Engineer: The target is a secondary thiamine-phosphate synthase enzyme from unclassified Acidobacteriota, possibly a single domain of it: MASAPVKAPEQPVVDITNGPYRVASALIKVQTEEREEVHNLTKQVRNFVRSSGIRAGLVNIASLHTTSAIFINEWQDALIHDFKAYIAGAIRKDLYYRHNDPAWSDCDRHNADSHLRSLMLGISLTLQIADGNLVLGEWQSIIMAELDGPRERSVRLQAMGIASEQ

The starting design is a 77-residue minibinder: MTIPRRTFVGREGAAAAFARFIEVMRALGDTLSDEEIEEQAAAFVDMVVDEEDDDPNITGELFDANGRPLLTFTNRR

The predicted pose of the binder on its target:
């Protein structure tokens, strides 16, 4: 067993990647079936990142809708149940909202809760690309929440970074 | 550069979508080896029709720099 010096901390690893710059874009369309549901988009984003040819960089994943959210969490049935209960309790559907009131708004979808839930969750993410792959922790999934369906939802992907030289 | 939009559907369209992906990327100036661009094409196809995908309502598109769709591939009709 090698002796471990006690004195000096290890230097941080600096990973420098050089090469041509590239921007790649794509659009994912998801048809939802219920007013509220979740979709795991992790495989789609991984495949997009691989198809981009970007070796090191960033990818942005963005909902193009005010009532559809994008976030990171564990993709597990019990937690998804708890998540739905949590958002329903945090922003209740049965409260008065001016956006639902025709005296204040001409929107007739009665979806103020959907807008506020989407605002709370967020509509976009930026994640890292390393060695040609999307960087995610073992328990992280990219989740789209439908909050006012059924609708066709658009999620725009954009990756940017250093591409392979050959 | 006038690359016409093409649309493909389902597993029956996967081979054509694969070929179109390569055609579009080459037309846009991609100089990767055949092996490398084929890996990218496979990843694009797998985004839409991966056998382990539990959401059959996925449509993927590629766009040019101006936001015009060049390739649409969907698992819906």
């Amino acid at each position: 067993m090698a002796s471990a010096p006690v004195k000096a901390p290890e230097q941080p690893v600096v990973d420098i990647t050089n090469g041509p710059y590239r921007v790649a874009s794509a659009l994912i369309k998801v048809q939802t079936e219920e007013r509220e549901e979740v979709h795991n988009l992790t495989k789609q984003v991984r495949n997009f990142v691989r198809s981009s040819g970007i070796r090191a960089g960033l990818v942005n994943i963005a909902s193009l809708h005010t009532t559809s959210a994008i976030f990171i969490n564990e993709w597990q049935d019990a937690l998804i149940h708890d998540f739905k209960a949590y958002i329903a309790g945090a922003i209740r559907k049965d409260l008065y909202y001016r956006h639902n009131d025709p005296a204040w708004s001409d929107c007739d979808r009665h979806n103020a809760d959907s807008h506020l839930r989407s605002l709370m969750l967020g509509i976009s993410l930026t994640l890292q690309i390393a060695d040609g792959n999307l960087v995610l922790g073992e328990w992280q999934s990219i989740i789209m929440a439908e909050l006012d369906g059924p609708r066709e939802r658009s999620v725009r992907l954009q990756a940017m970074g250093i591409a392979s030289e050959q | 550069m006038t690359i016409p939009r093409r649309t493909f559907v389902g597993r029956e369209g996967a081979a054509a979508a694969f070929a179109r992906f390569i055609e579009v990327m080459r037309a846009l100036g991609d100089t990767l080896s055949d092996e490398e661009i084929e890996e990218q094409a496979a990843a694009f196809v797998d985004m839409v029709v991966d056998e382990e995908d539990d959401d059959p309502n996925i449509t993927g598109e590629l766009f040019d720099a101006n936001g015009r769709p060049l390739l649409t591939f969907t698992n819906r009709r």

Where do they meet?

Analyst: The binder's second strand pairs with a target strand, binder T59 and E61 making backbone hydrogen bonds to target K29 and L27. The binder's second helix lies against the target helix carrying Q44, N47, F48 and S51. All structures and binding effects here are computed predictions, not measurements.

Engineer: What happens with Q40F and F63L in the binder?

Analyst: Q40, in the second helix, rests on target S51, and F63, in the second strand, on target A26 and L27. The pair gives a large predicted gain and becomes the baseline. F40 adds target G53. L63 keeps the old contacts, reaches target S25 and R156, and forms a backbone hydrogen bond with S25, though binder R76 loses its salt bridge to target E152. The smaller leucine may let the strand pairing extend, but the credit cannot be divided.

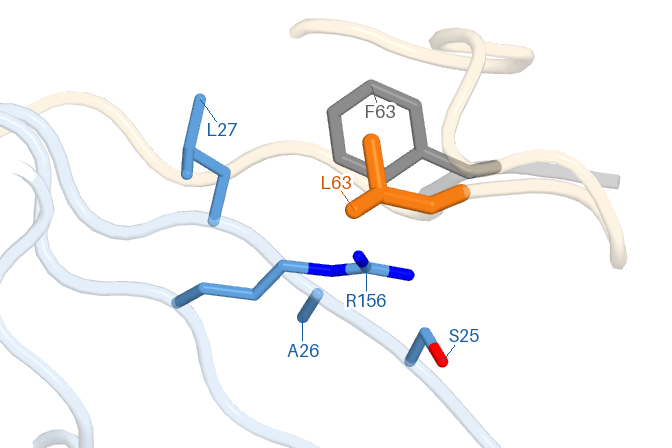
Binder F63L beside target S25, A26, L27 and R156, with the old side chain gray, the new one orange and target residues blue. Throughout, dashed lines are the polar contacts of just the one model drawn; some don't hold up in repeat predictions, and the text doesn't count them.

Engineer: How about F21E with G67Q?

Analyst: F21, in the first helix, touches target S51, while loop residue G67 grazes target R156. The predicted loss is large, so the baseline stays. No reliable binding pose emerges, leaving no contacts to interpret. A charge replacing the aromatic ring might disrupt helix packing, or the loop might need glycine's flexibility.

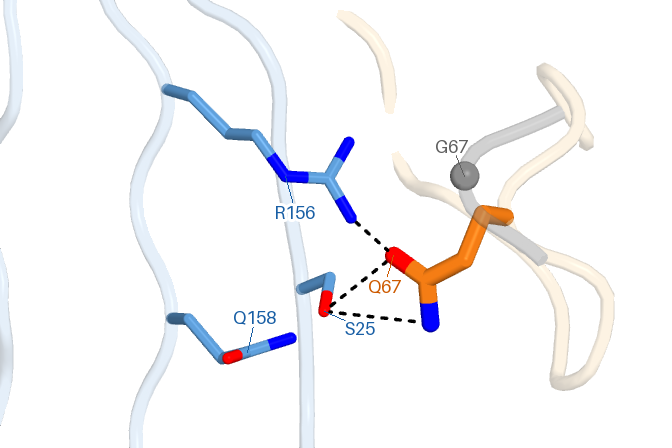
Binder G67Q with target S25, R156 and Q158.

Engineer: And F40R alone?

Analyst: F40 lies against target S51 and G53. Arginine brings a predicted gain and is carried forward. It touches the same residues, while binder M47 picks up target N47. Those contacts explain little, though a long polar side chain may suit this spot better than a ring.

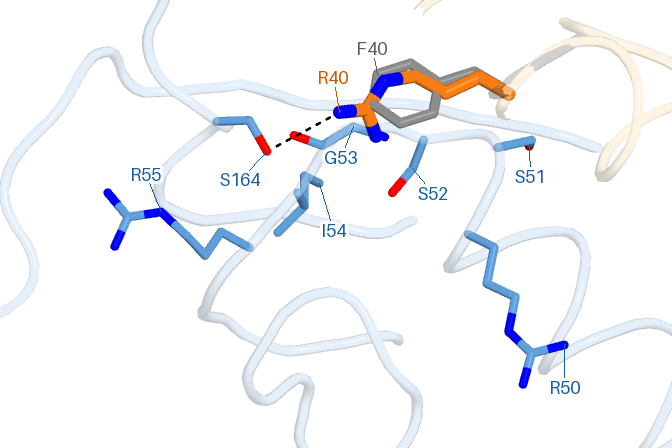
Binder F40R near target R50, S51, S52 and G53.

Engineer: What does I58Y do?

Analyst: I58, on the pairing strand, sits against target V30. This is a predicted loss, and isoleucine stays. Tyrosine adds target L41 and Q44 and a hydrogen bond to H39, but binder M47 loses target N47. The bulky ring may nudge the neighboring helix contact out of place.

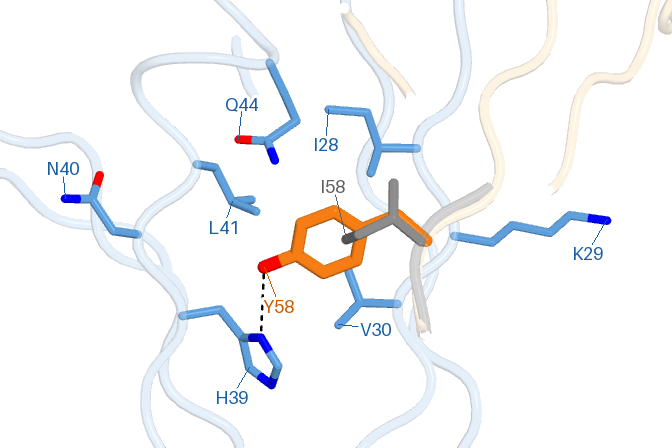
Binder I58Y among target V30, H39, L41 and Q44.

Engineer: Suppose I58Y comes with D50E?

Analyst: Loop residue D50 forms a salt bridge with target K43, and I58 touches target V30. The design shows a predicted loss and is dropped. E50 still touches K43 but trades the salt bridge for a hydrogen bond to target N47. Y58 behaves much as before, so the longer acid apparently offers no rescue.

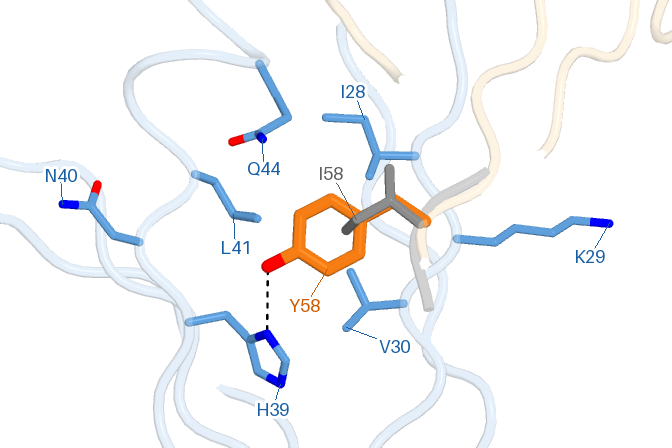
Binder I58Y with target V30, H39, L41 and Q44.

Engineer: What about R20F and M47F?

Analyst: R20, in the first helix, has no lasting target contact, while M47, in the second, rests on target N47 and F48. A large predicted loss follows, and neither is kept. F20 makes no steady contact either. F47 spreads onto target A26, I28, Q44 and L157, while binder L63 loses target R156. The ring may crowd the interface, though R20F could also affect the binder's fold.

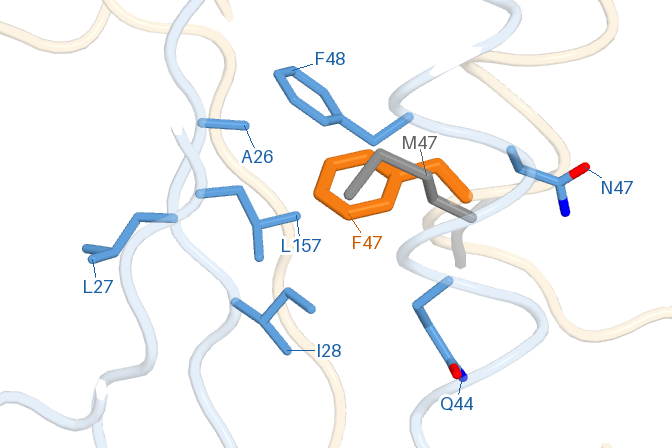
Binder M47F among target A26, I28, Q44, N47, F48 and L157.

Engineer: And L63F together with R76L?

Analyst: L63 bonds to the target S25 backbone and touches A26, L27 and R156. Loop residue R76 leans on target Q31. The baseline holds, as the predicted loss is large. F63 gives up the backbone bond and R156, L76 has no stable contact, and binder D50 loses its salt bridge to target K43. This fits phenylalanine hindering strand pairing, without isolating it.

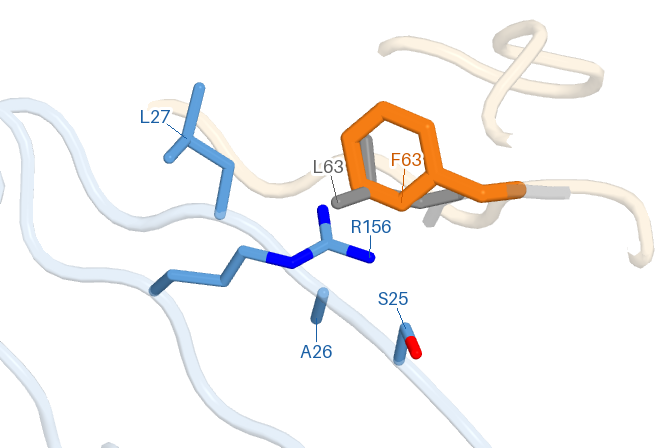
Binder L63F beside target S25, A26, L27 and R156.

Engineer: What comes of G60A?

Analyst: G60, in the pairing strand, only brushes target L27. Alanine yields a predicted gain and joins the baseline. It too hardly meets L27, but binder M47 gains a backbone hydrogen bond to target Q44. Alanine is less flexible than glycine, so it plausibly steadies the strand.

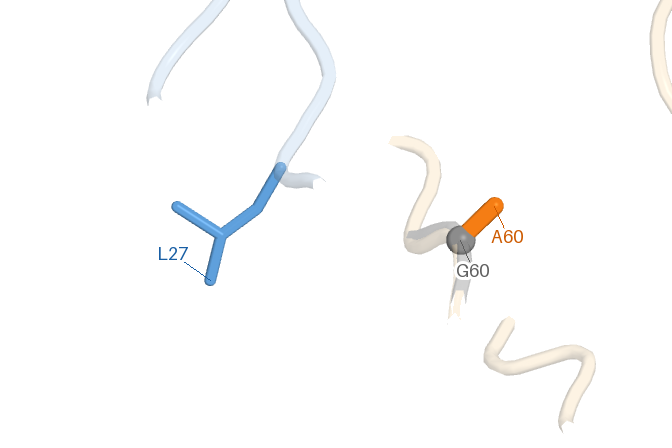
Binder G60A next to target L27.

Engineer: How do L32A and D46A fare?

Analyst: Loop residue L32 touches target Q166, and D46, in the second helix, has a backbone hydrogen bond to target N47. Together they make a predicted gain, and both are kept. A32 barely reaches Q166, while A46 retains the backbone bond. Binder R40 now hydrogen-bonds to the target S51 backbone, and binder A43 meets target N47. The helix may seat better, since alanine favors helices, but either change could be responsible.

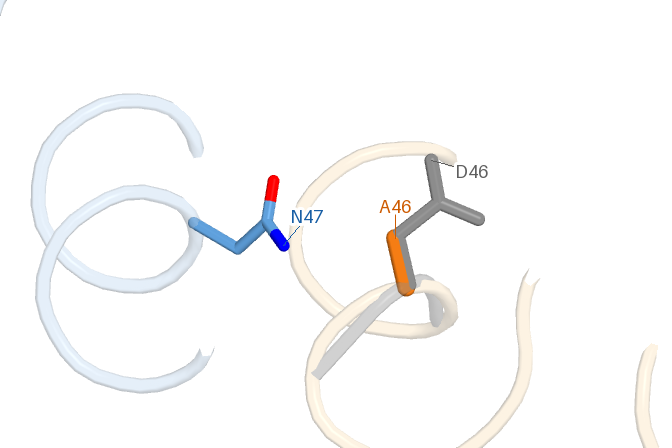
Binder D46A next to target N47.

Engineer: What about R5N with I37L?

Analyst: Loop residue R5 sits near target K29, another positive charge, and I37, in the second helix, has no consistent target contact. The result is a predicted gain and a new baseline. Neither new residue steadily touches the target. Less charge repulsion is one possible reason, and leucine's preference for helices is another.

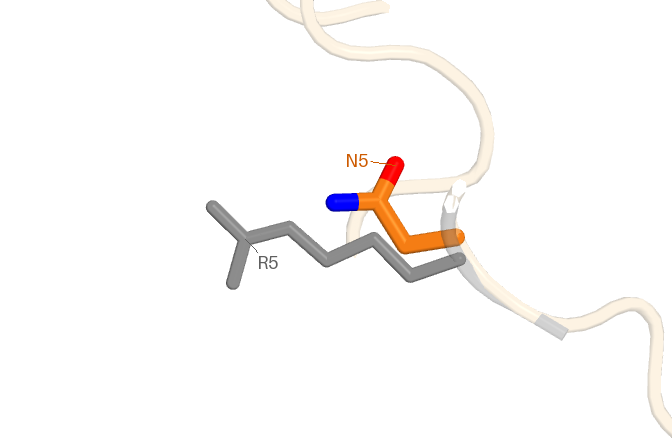
Binder R5N, with no target residue close enough to be drawn.

Engineer: And M47F by itself?

Analyst: M47 now touches target Q44, N47 and F48, with a backbone hydrogen bond to Q44. Phenylalanine produces a predicted loss, so methionine remains. The ring reaches target I28 and L157 but gives up N47 and that bond. Binder I58 gains target I28, yet binder N57, T59 and L63 shed contacts with target Q31, K29 and R156, respectively. A rigid ring here probably disturbs the strand alongside.

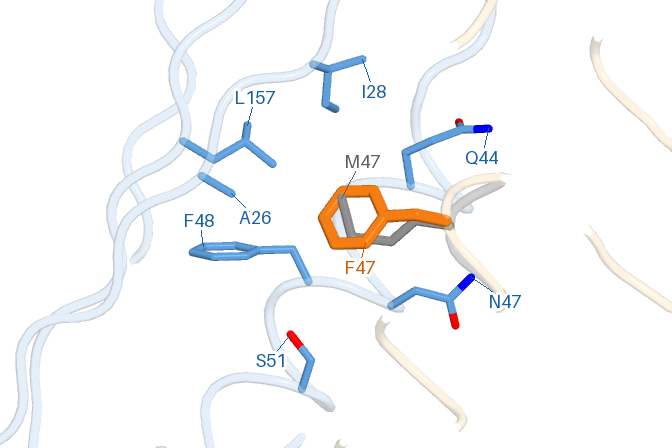
Binder M47F among target I28, Q44, N47, F48 and L157.

Engineer: What happens with N57S and T59D?

Analyst: Loop residue N57 hydrogen-bonds to target Q31 and E33, while T59 pairs with and lies against target K29. A predicted loss leaves the baseline unchanged. Backbone pairing survives, but S57 loses E33 and the additional bond to the Q31 backbone. D59 stops packing against K29 and brings a negative charge near target E152. Both the shorter reach and the repulsion may contribute.

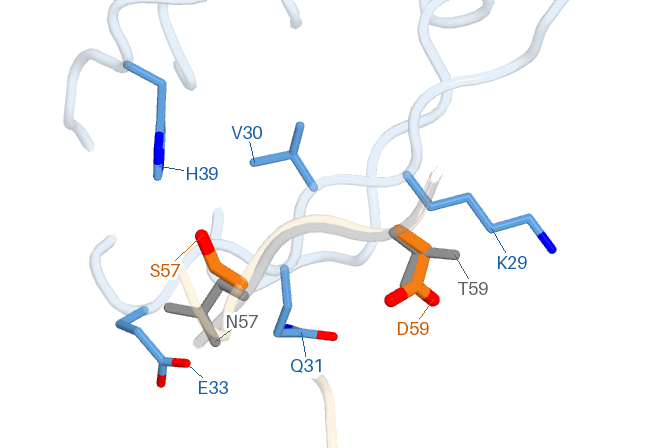
Binder N57S and T59D along target K29, V30, Q31 and E33.

Engineer: How about R40I and L63V?

Analyst: R40 touches target S51 and G53 and bonds to the S51 backbone, despite lying near the like-charged target R22. L63 covers target S25, A26, L27 and R156. This design suffers a large predicted loss and is set aside. I40 keeps only its packing against S51. V63 holds the backbone bond to S25 but misses L27 and R156. Binder F21, A43 and I58 also lose contacts, suggesting that one or both shorter side chains loosen the wider fit.

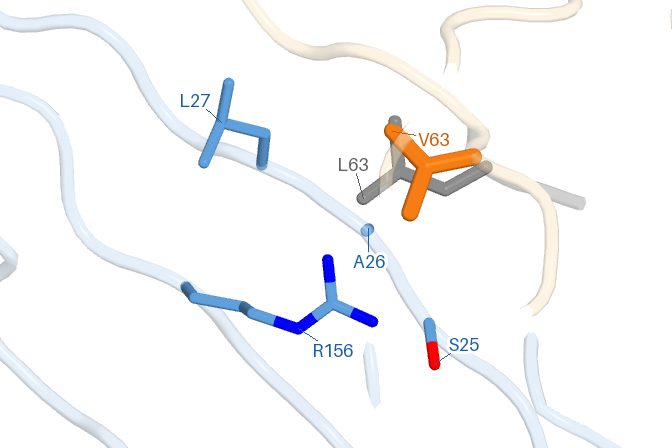
Binder L63V beside target S25, A26, L27 and R156.

Engineer: And M47Q with L63F?

Analyst: M47 rests on target Q44, N47 and F48, and L63 pairs with target S25 while touching A26, L27 and R156. The prediction is a large loss, so neither is adopted. Both new residues keep those neighbors, but F63 again lacks the S25 backbone bond. Binder T31 gains a hydrogen bond to target Q166, while binder A46 and N57 each lose one and E61 stops packing against target L27. Phenylalanine may be the cause, as may a polar glutamine against the hydrophobic F48.

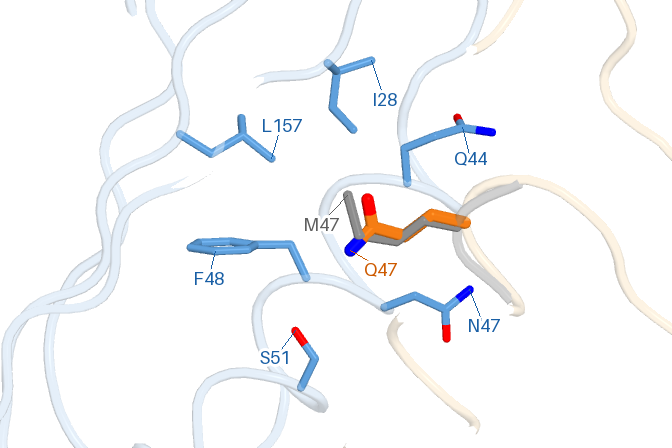
Binder M47Q near target Q44, N47 and F48.

Engineer: What do R40H and L63R do?

Analyst: R40 meets target S51 and G53, and L63 spans target S25 to L27 and R156. They give a predicted loss, and the baseline stands. H40 keeps the packing without the hydrogen bond to S51, R63 retains only L27, and binder A43 loses target N47. Arginine may be poorly suited beside the positive target R156, though its effect is not separated from histidine's.

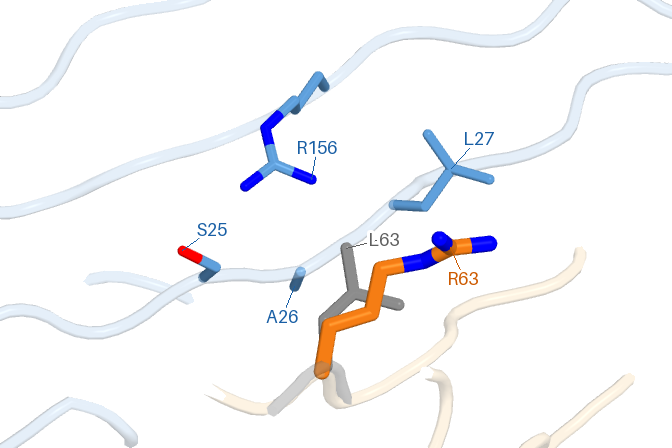
Binder L63R beside target S25, A26, L27 and R156.

Engineer: Which design comes out best overall?

Analyst: The one carrying R5N, L32A, I37L, Q40R, D46A, G60A and F63L, with a large predicted gain over the start and a confidently modelled interface. Its sequence is: MTIPNRTFVGREGAAAAFARFIEVMRALGDTASDEELEERAAAFVAMVVDEEDDDPNITAELLDANGRPLLTFTNRR

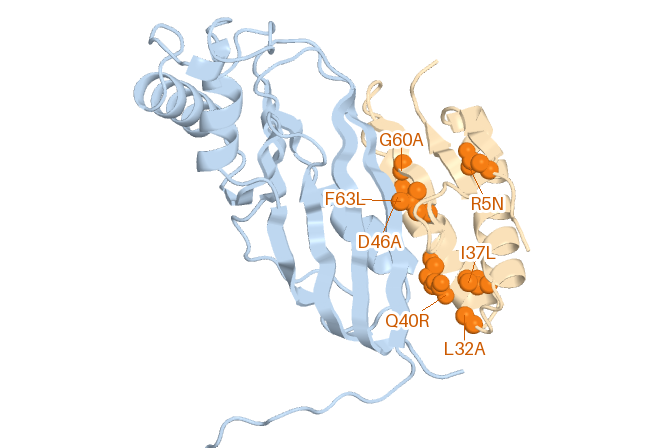
The whole final complex, with the target pale blue, the binder pale orange and side chains that differ from the start as orange spheres.

Engineer: So what does this target want from a binder?

Analyst: The predictions favor an extended backbone pairing, with binder N57, T59, E61 and L63 opposite target Q31, K29, L27 and S25. They favor asparagine's hydrogen bonds at 57, a compact hydrophobic residue at 58, neutral threonine at 59, alanine over glycine at 60 and leucine at 63, though 57, 59 and 63 only ever change alongside other positions.

Against the target helix, they favor flexible methionine at binder position 47 and long, polar arginine at 40, supported by F21, A43 and A46. Binder D30, D50 and E61 supply acids for target R22, K43 and K29.

They disfavor aromatic rings at binder positions 47 and 58, even though these touch more of the target. Less certainly, they disfavor phenylalanine, valine or arginine at 63, glutamate at 21, and like charges near target K29 or E152.